# Designing a minibinder against a Natranaerovirga pectinivora methyltransferase family protein

Target sequence: MKEVFNNIDLPFNANTFDIISNRHESFDAGEVRRILKDGGYFITQQVGSRNNNDLSKKLLDNFQPQCPEYNLKHQKELLINEGFNIVFENEVLTQTFFYDLGALVYLAKIIEWEFPGFSVDTCFDKLCDLQTDLIEKGYISAIQHRFIIVAQKV

Starting binder, 63 residues: MSSSSSDRDAQRARLLRLLLASVRKAARFSDYGGDDEEAYEELRAELVRLYERYSRRVRRRRR

Predicted starting complex, target first:
Amino acid sequence: MKEVFNNIDLPFNANTFDIISNRHESFDAGEVRRILKDGGYFITQQVGSRNNNDLSKKLLDNFQPQCPEYNLKHQKELLINEGFNIVFENEVLTQTFFYDLGALVYLAKIIEWEFPGFSVDTCFDKLCDLQTDLIEKGYISAIQHRFIIVAQKV
Amino acid sequence: MSSSSSDRDAQRARLLRLLLASVRKAARFSDYGGDDEEAYEELRAELVRLYERYSRRVRRRRR
Repeated sequence: MKEVFNNIDLPFNANTFDIISNRHESFDAGEVRRILKDGGYFITQQVGSRNNNDLSKKLLDNFQPQCPEYNLKHQKELLINEGFNIVFENEVLTQTFFYDLGALVYLAKIIEWEFPGFSVDTCFDKLCDLQTDLIEKGYISAIQHRFIIVAQKV
Repeated sequence: MSSSSSDRDAQRARLLRLLLASVRKAARFSDYGGDDEEAYEELRAELVRLYERYSRRVRRRRR
């Protein structure tokens, strides 16, 4: 798919959809509202800013989250301010487990916004420490931050 | 701590060999598929460079 517009100029007419579903992608609340019909629903599942933070702190010196307030509270307020009624909300912090350091290294390479400045070279001493942890404890854990909002255009 | 600098370099070279194999496995079974090929190749190249660096350091200290 070729991107012709930025996120605030979607290629859809106003009042087109009954339901918009969104998962792990940013959204523009104004554009979502515009393309929804009156009484339509916006369903979004998101990764919060606390995701993998415990792991990032172990890998990176002076780690600071890039978007520290990306959470249910602030995204809910954004939707309310745009004229949505919140029908359902939930936010959880769970854990995932790594049993293999290579899987962890690969993840850190792919989702680079959660591991700013990560490279095997610059983080190698920390990776050695994590390998020791893996041998001693059998796993390395990481926080999984998820939230969901179901909002209705009113 | 009783580990020498040469012992530490040898441990690092061994870890890098393990990472080369395990990263390839992780990439092969990734749900992201072909979109991650560039990321895998960059990571592999970095691991090879580091392995050669620490292997050279181990050889130099044995001499």

The target site combines helical residues, including Val105, Tyr106, Lys109 and Phe124, with loop residues such as Ser119, Val120 and Asp121. The binder meets it with two helices and their connecting loop.

All structures and effects on binding here are computed, not measured. Each variant is built on, and compared with, the baseline: the best design so far.

## 1. A39L

Binder Ala39, in helix 2, grazes target Lys109. What is the expected effect of A39L?

Prediction: Binding is likely much impaired. No reliable bound arrangement emerges, suggesting that leucine is too bulky here.

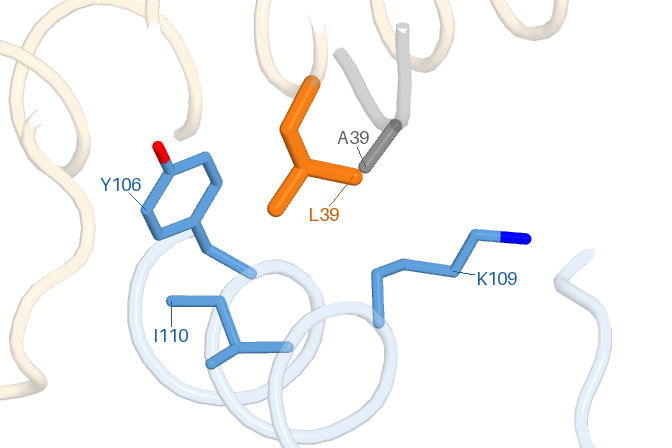
A39L near target Tyr106, Lys109 and Ile110, with the old side chain gray, the new one orange and target residues blue. Throughout, dashed lines are the polar contacts of just the one model drawn; the discussion ignores those that don't recur across predictions.

## 2. L15F+V23P

In helix 1, binder Leu15 contacts target Phe124, Cys128 and Gln131, while Val23 contacts Gly102 and Val105. Does L15F+V23P raise, lower or preserve binding?

Prediction: It lowers it. Phe15 reaches target Leu101, Phe124, Leu127 and Cys128, but Pro23 makes no lasting contact. The binder shifts, losing its salt bridge to Asp125 and hydrogen bond to Gly102. Proline may distort the helix, though neither mutation is tested alone.

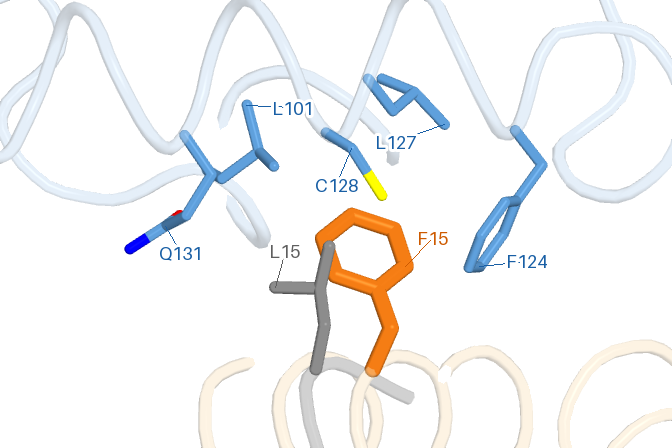
L15F with target Leu101, Phe124, Leu127, Cys128 and Gln131.

## 3. L43A+L50K

In helix 2, binder Leu43 rests against target Val105, Tyr106 and Lys109, and Leu50 against Val120 and Asp121. How does binding shift, if at all, with L43A+L50K?

Prediction: It falls sharply, with no dependable placement. Alanine may leave a cavity, and lysine may bury a charge.

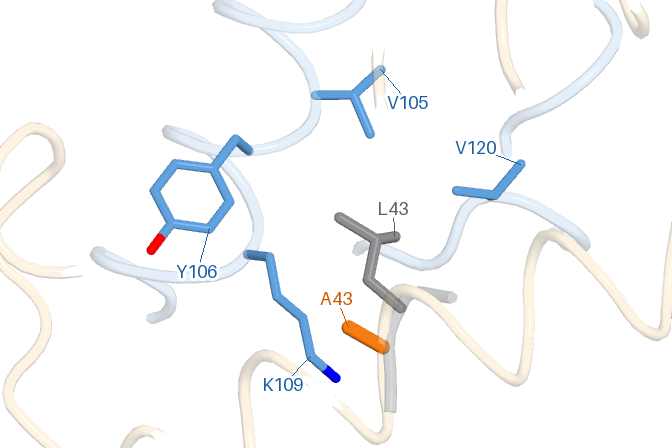
L43A, laid onto the baseline's pose, with target Val105, Tyr106, Lys109 and Val120.

## 4. V23I+L50K

Binder Val23 sits against target Gly102 and Val105, and Leu50 against Val120 and Asp121. What should V23I+L50K do?

Prediction: Binding is likely much weaker, and the docking is uncertain. L50K recurs, making it a suspect, although isoleucine could also crowd Gly102.

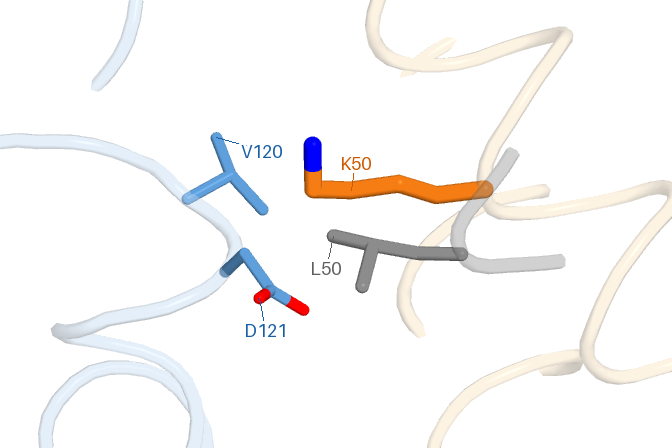
L50K with target Val120 and Asp121.

## 5. L16I+D36E

Binder Leu16 touches target Phe124, while Asp36, early in helix 2, brushes Tyr106 and Ile110. Does L16I+D36E strengthen, weaken or preserve binding?

Prediction: It roughly preserves it. Ile16 keeps the Phe124 contact, and the longer Glu36 hydrogen-bonds to Tyr106 without evident benefit. Both mutations conserve the original chemistry.

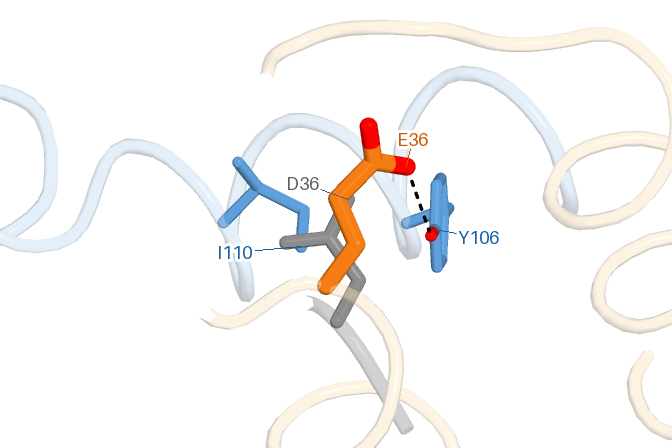
D36E with target Tyr106 and Ile110.

## 6. E46K+L50N

Binder Glu46 lies against target Ser119 and Val120 and hydrogen-bonds to the backbone of Val120 and Asp121. Leu50 covers those last two residues. Which way, if any, does E46K+L50N move binding?

Prediction: Steeply downward, with no convincing complex. Lysine cannot accept hydrogen bonds from backbone NH groups, and asparagine is a poor partner for valine. Either could explain the loss.

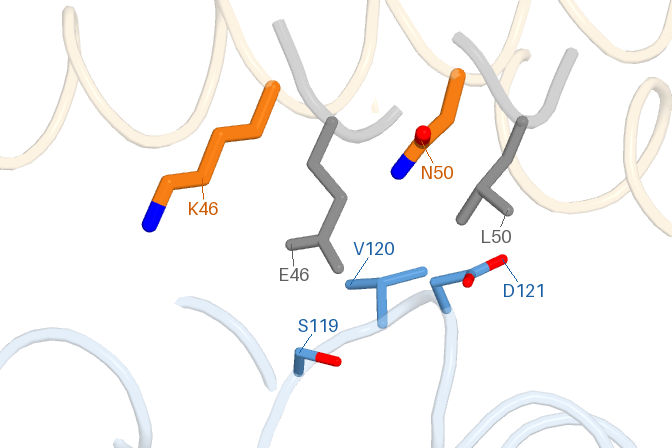
E46K+L50N with target Ser119, Val120 and Asp121.

## 7. Y32D

Tyr32, in the binder's loop, leans on target Ile110. What outcome is expected for Y32D?

Prediction: Binding is likely comparable. Asp32 has no persistent target contact, so the ring's packing appears dispensable.

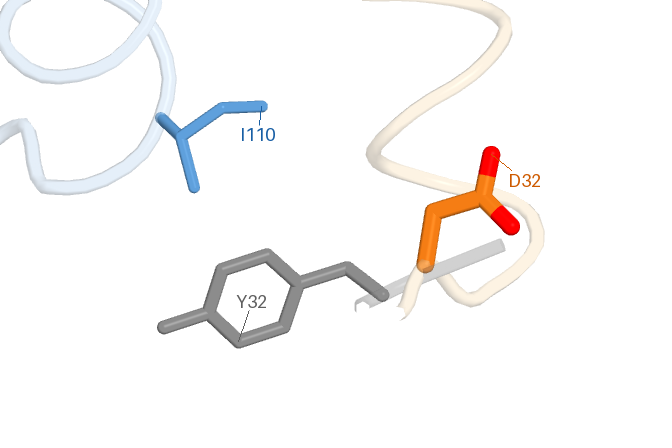
Y32D with target Ile110.

## 8. L16E+A26S

In helix 1, binder Leu16 contacts target Phe124, and Ala26 contacts Ala103 and Tyr106. Does L16E+A26S raise, lower or preserve binding?

Prediction: It lowers it greatly, leaving the binder's position unresolved. Both mutations put polar groups against largely nonpolar surface, a plausible cost that cannot be divided between them.

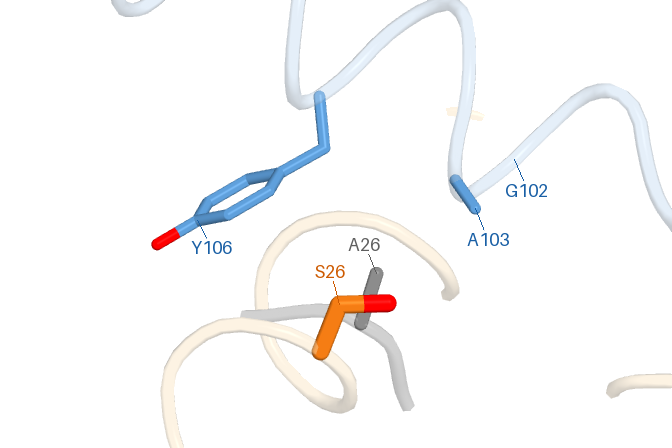
A26S with target Gly102, Ala103 and Tyr106.

## 9. E42K

Binder Glu42, in helix 2, forms a salt bridge with target Lys109. How does binding respond to E42K?

Prediction: It shifts downward. Lys42 makes no stable contact. Binder Glu46 now pairs with Lys109, apparently without making up for the lost bridge.

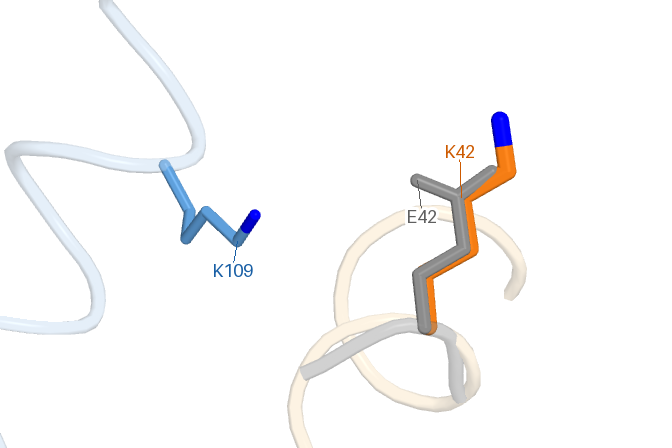
E42K with target Lys109.

## 10. S55M

Binder Ser55, late in helix 2, has no regular contact with the target. What is expected of S55M?

Prediction: Binding is likely improved, and this becomes the baseline. Met55 also stays clear of the target, so contacts do not explain the gain. Methionine's greater helix propensity might contribute.

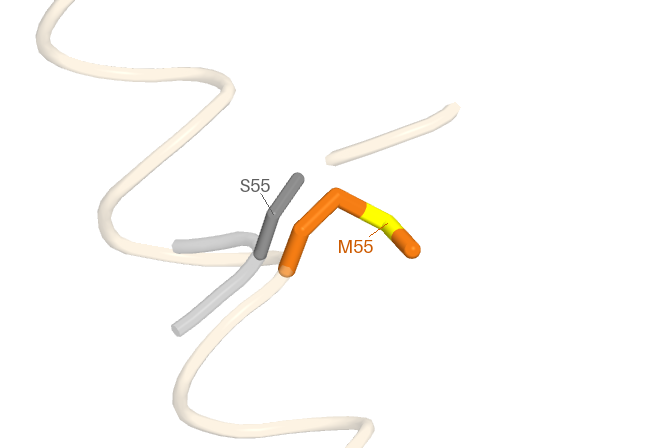
S55M, with no target residue close enough to draw.

## 11. Y32R+E46F

Binder Tyr32 now touches target Leu107, Ile110 and Ile111, while Glu46 hydrogen-bonds to Ser119 and the backbone of Val120 and Asp121. Does Y32R+E46F raise, lower or preserve binding?

Prediction: It lowers it severely, and no trustworthy pose results. Phenylalanine cannot make Glu46's hydrogen bonds. Since position 32 tolerated aspartate, E46F is the likelier cause, though arginine may contribute.

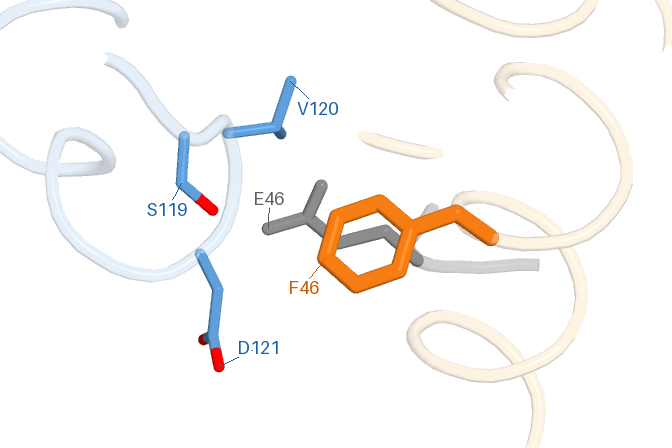
E46F with target Ser119, Val120 and Asp121.

## 12. E42R

Binder Glu42 still pairs with target Lys109. How does binding shift, if at all, with E42R?

Prediction: It declines. Arg42 puts positive charge beside Lys109. Together with E42K, this suggests that an acid suits the position better than a base.

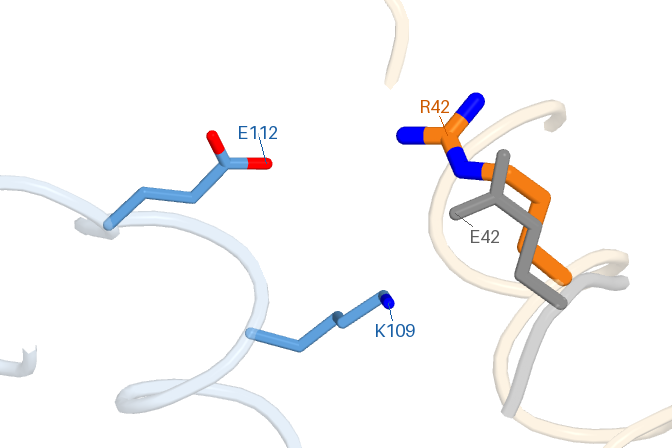
E42R with target Lys109 and Glu112.

## 13. L47I

Binder Leu47, in helix 2, contacts target Val120. What should L47I do to binding?

Prediction: It likely improves it, giving a new baseline. Ile47 retains Val120, binder Leu19 gains Val105, and Leu50 gains Phe124, although Tyr32 leaves Ile110. Isoleucine's different branching may seat both helices more snugly.

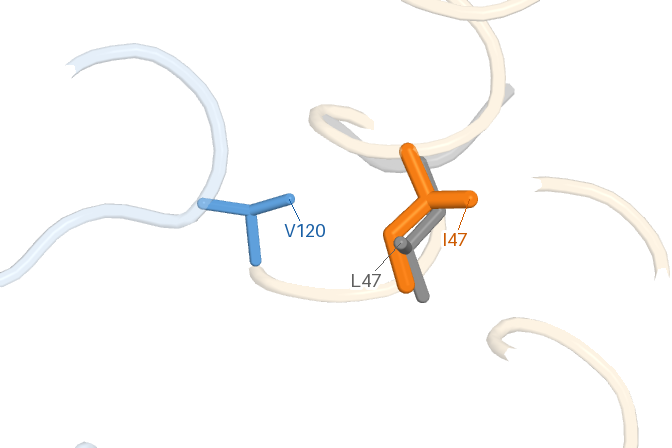
L47I with target Val120.

## 14. S22T+E38R

Binder Ser22, in helix 1, hydrogen-bonds to the backbone of target Gly102. Glu38, in helix 2, has no consistent target contact. Does S22T+E38R raise, lower or preserve binding?

Prediction: It raises it, and both mutations join the baseline. Thr22 keeps the hydrogen bond and adds packing against target Asp100. Binder Leu19 reaches Val120, Tyr32 regains Ile110, and Asp36 hydrogen-bonds to Tyr106. Threonine's extra methyl may help, whereas Arg38 brings like charge near Lys109, but their effects cannot be separated.

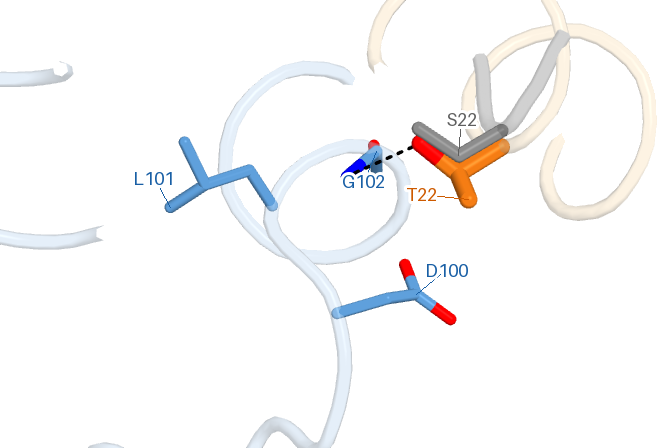
S22T with target Asp100, Leu101 and Gly102.

## 15. D36G

Binder Asp36 hydrogen-bonds to target Tyr106 through both backbone and side chain. Where does D36G leave binding?

Prediction: About where it was, so the baseline stays. Gly36 keeps the backbone bond, while other contacts are traded: binder Glu46 gains a bridge to Lys109 but loses its bond to Asp121's backbone. The side chain at 36 seems optional.

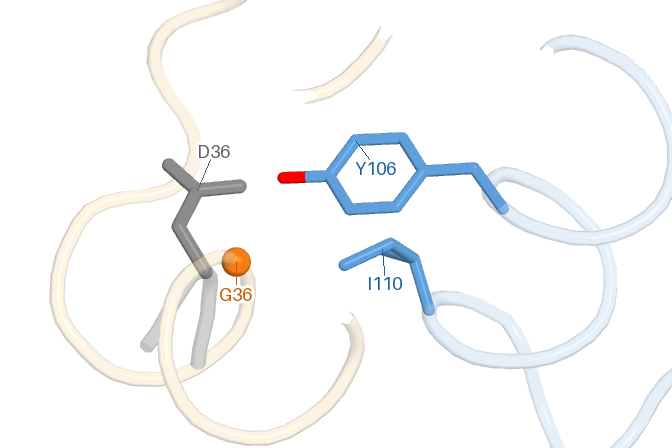
D36G with target Tyr106 and Ile110.

## 16. L16R+E42Q

Binder Leu16 rests on target Phe124, and Glu42 pairs with Lys109. What is the expected outcome of L16R+E42Q?

Prediction: Binding is likely much impaired, with no well-defined docking. Arginine puts charge on a hydrophobic patch, and glutamine gives up the salt bridge. Both may contribute.

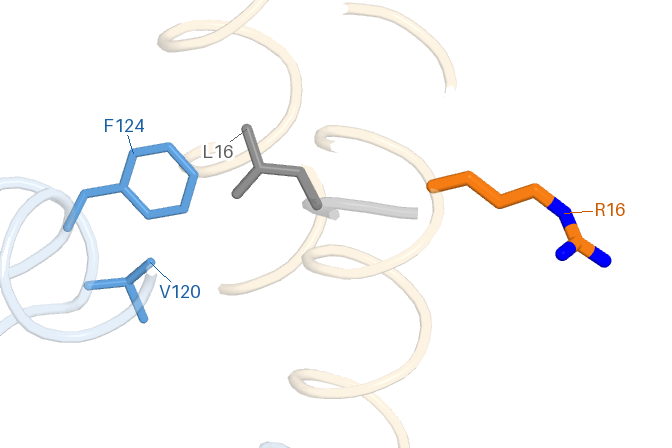
L16R, laid onto the baseline's pose, with target Val120 and Phe124.

## 17. Y32F

Binder Tyr32 contacts target Ile110. Does Y32F raise, lower or preserve binding?

Prediction: It roughly preserves it, and the baseline is kept. Phe32 still touches Ile110, so the hydroxyl appears unnecessary.

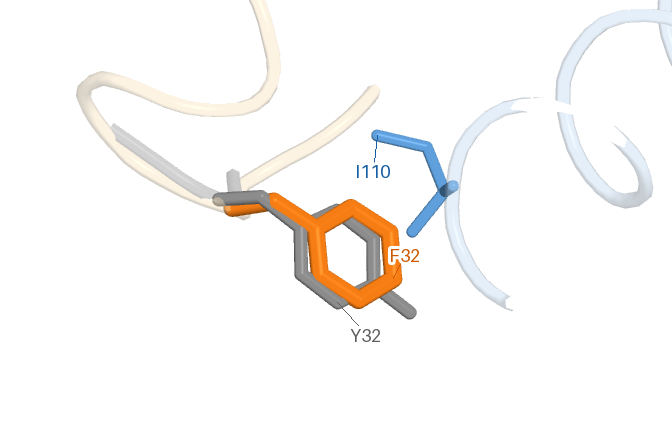
Y32F with target Ile110.

## The final design and what the target wants

The best design is S22T+E38R+L47I+S55M. It is predicted to bind far better than the starting binder, with a confidently modelled interface.

Final sequence: MSSSSSDRDAQRARLLRLLLATVRKAARFSDYGGDDERAYEELRAEIVRLYERYMRRVRRRRR

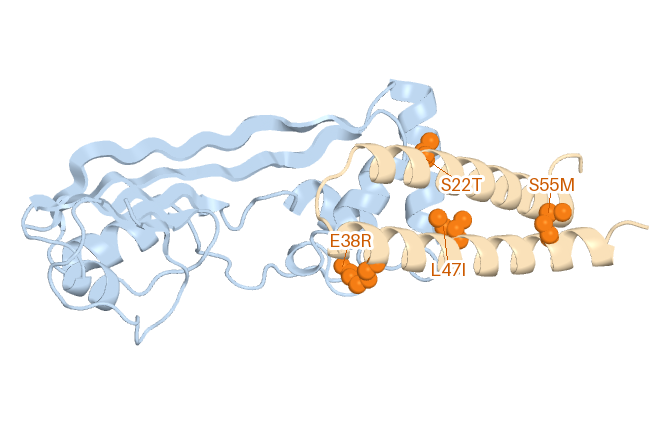
The final complex, with the target pale blue, the binder pale orange and side chains that differ from the start as orange spheres.

The predictions favor a hydrophobic core. Binder Leu15, Leu16, Leu19, Val23, Leu43, Ile47, Leu50 and Tyr54 cover a target surface built around Leu101, Val105, Val120 and Phe124. Isoleucine outperforms leucine at 47, and the small Ala39 suits the space beside target Tyr106, Lys109 and Ile110.

Around this core, they favor matched polar groups: binder Glu42 opposite target Lys109, Glu46 against the Ser119–Asp121 loop, and a hydroxyl at 22 for Gly102's backbone. Binder Arg12, Lys25 and Arg53 pair with target Asp125, Asp100 and Asp121 respectively, though these pairings are untested by mutation. Binder positions 32 and 36 tolerate varied side chains, and methionine at 55 helps without touching the target.

The clearest things to avoid are a bulky residue at binder position 39 and positive charge at 42. Paired mutations also argue, less directly, against polar or charged residues at 16 and 50, shrinking Leu43, replacing Glu46, and placing proline within helix 1.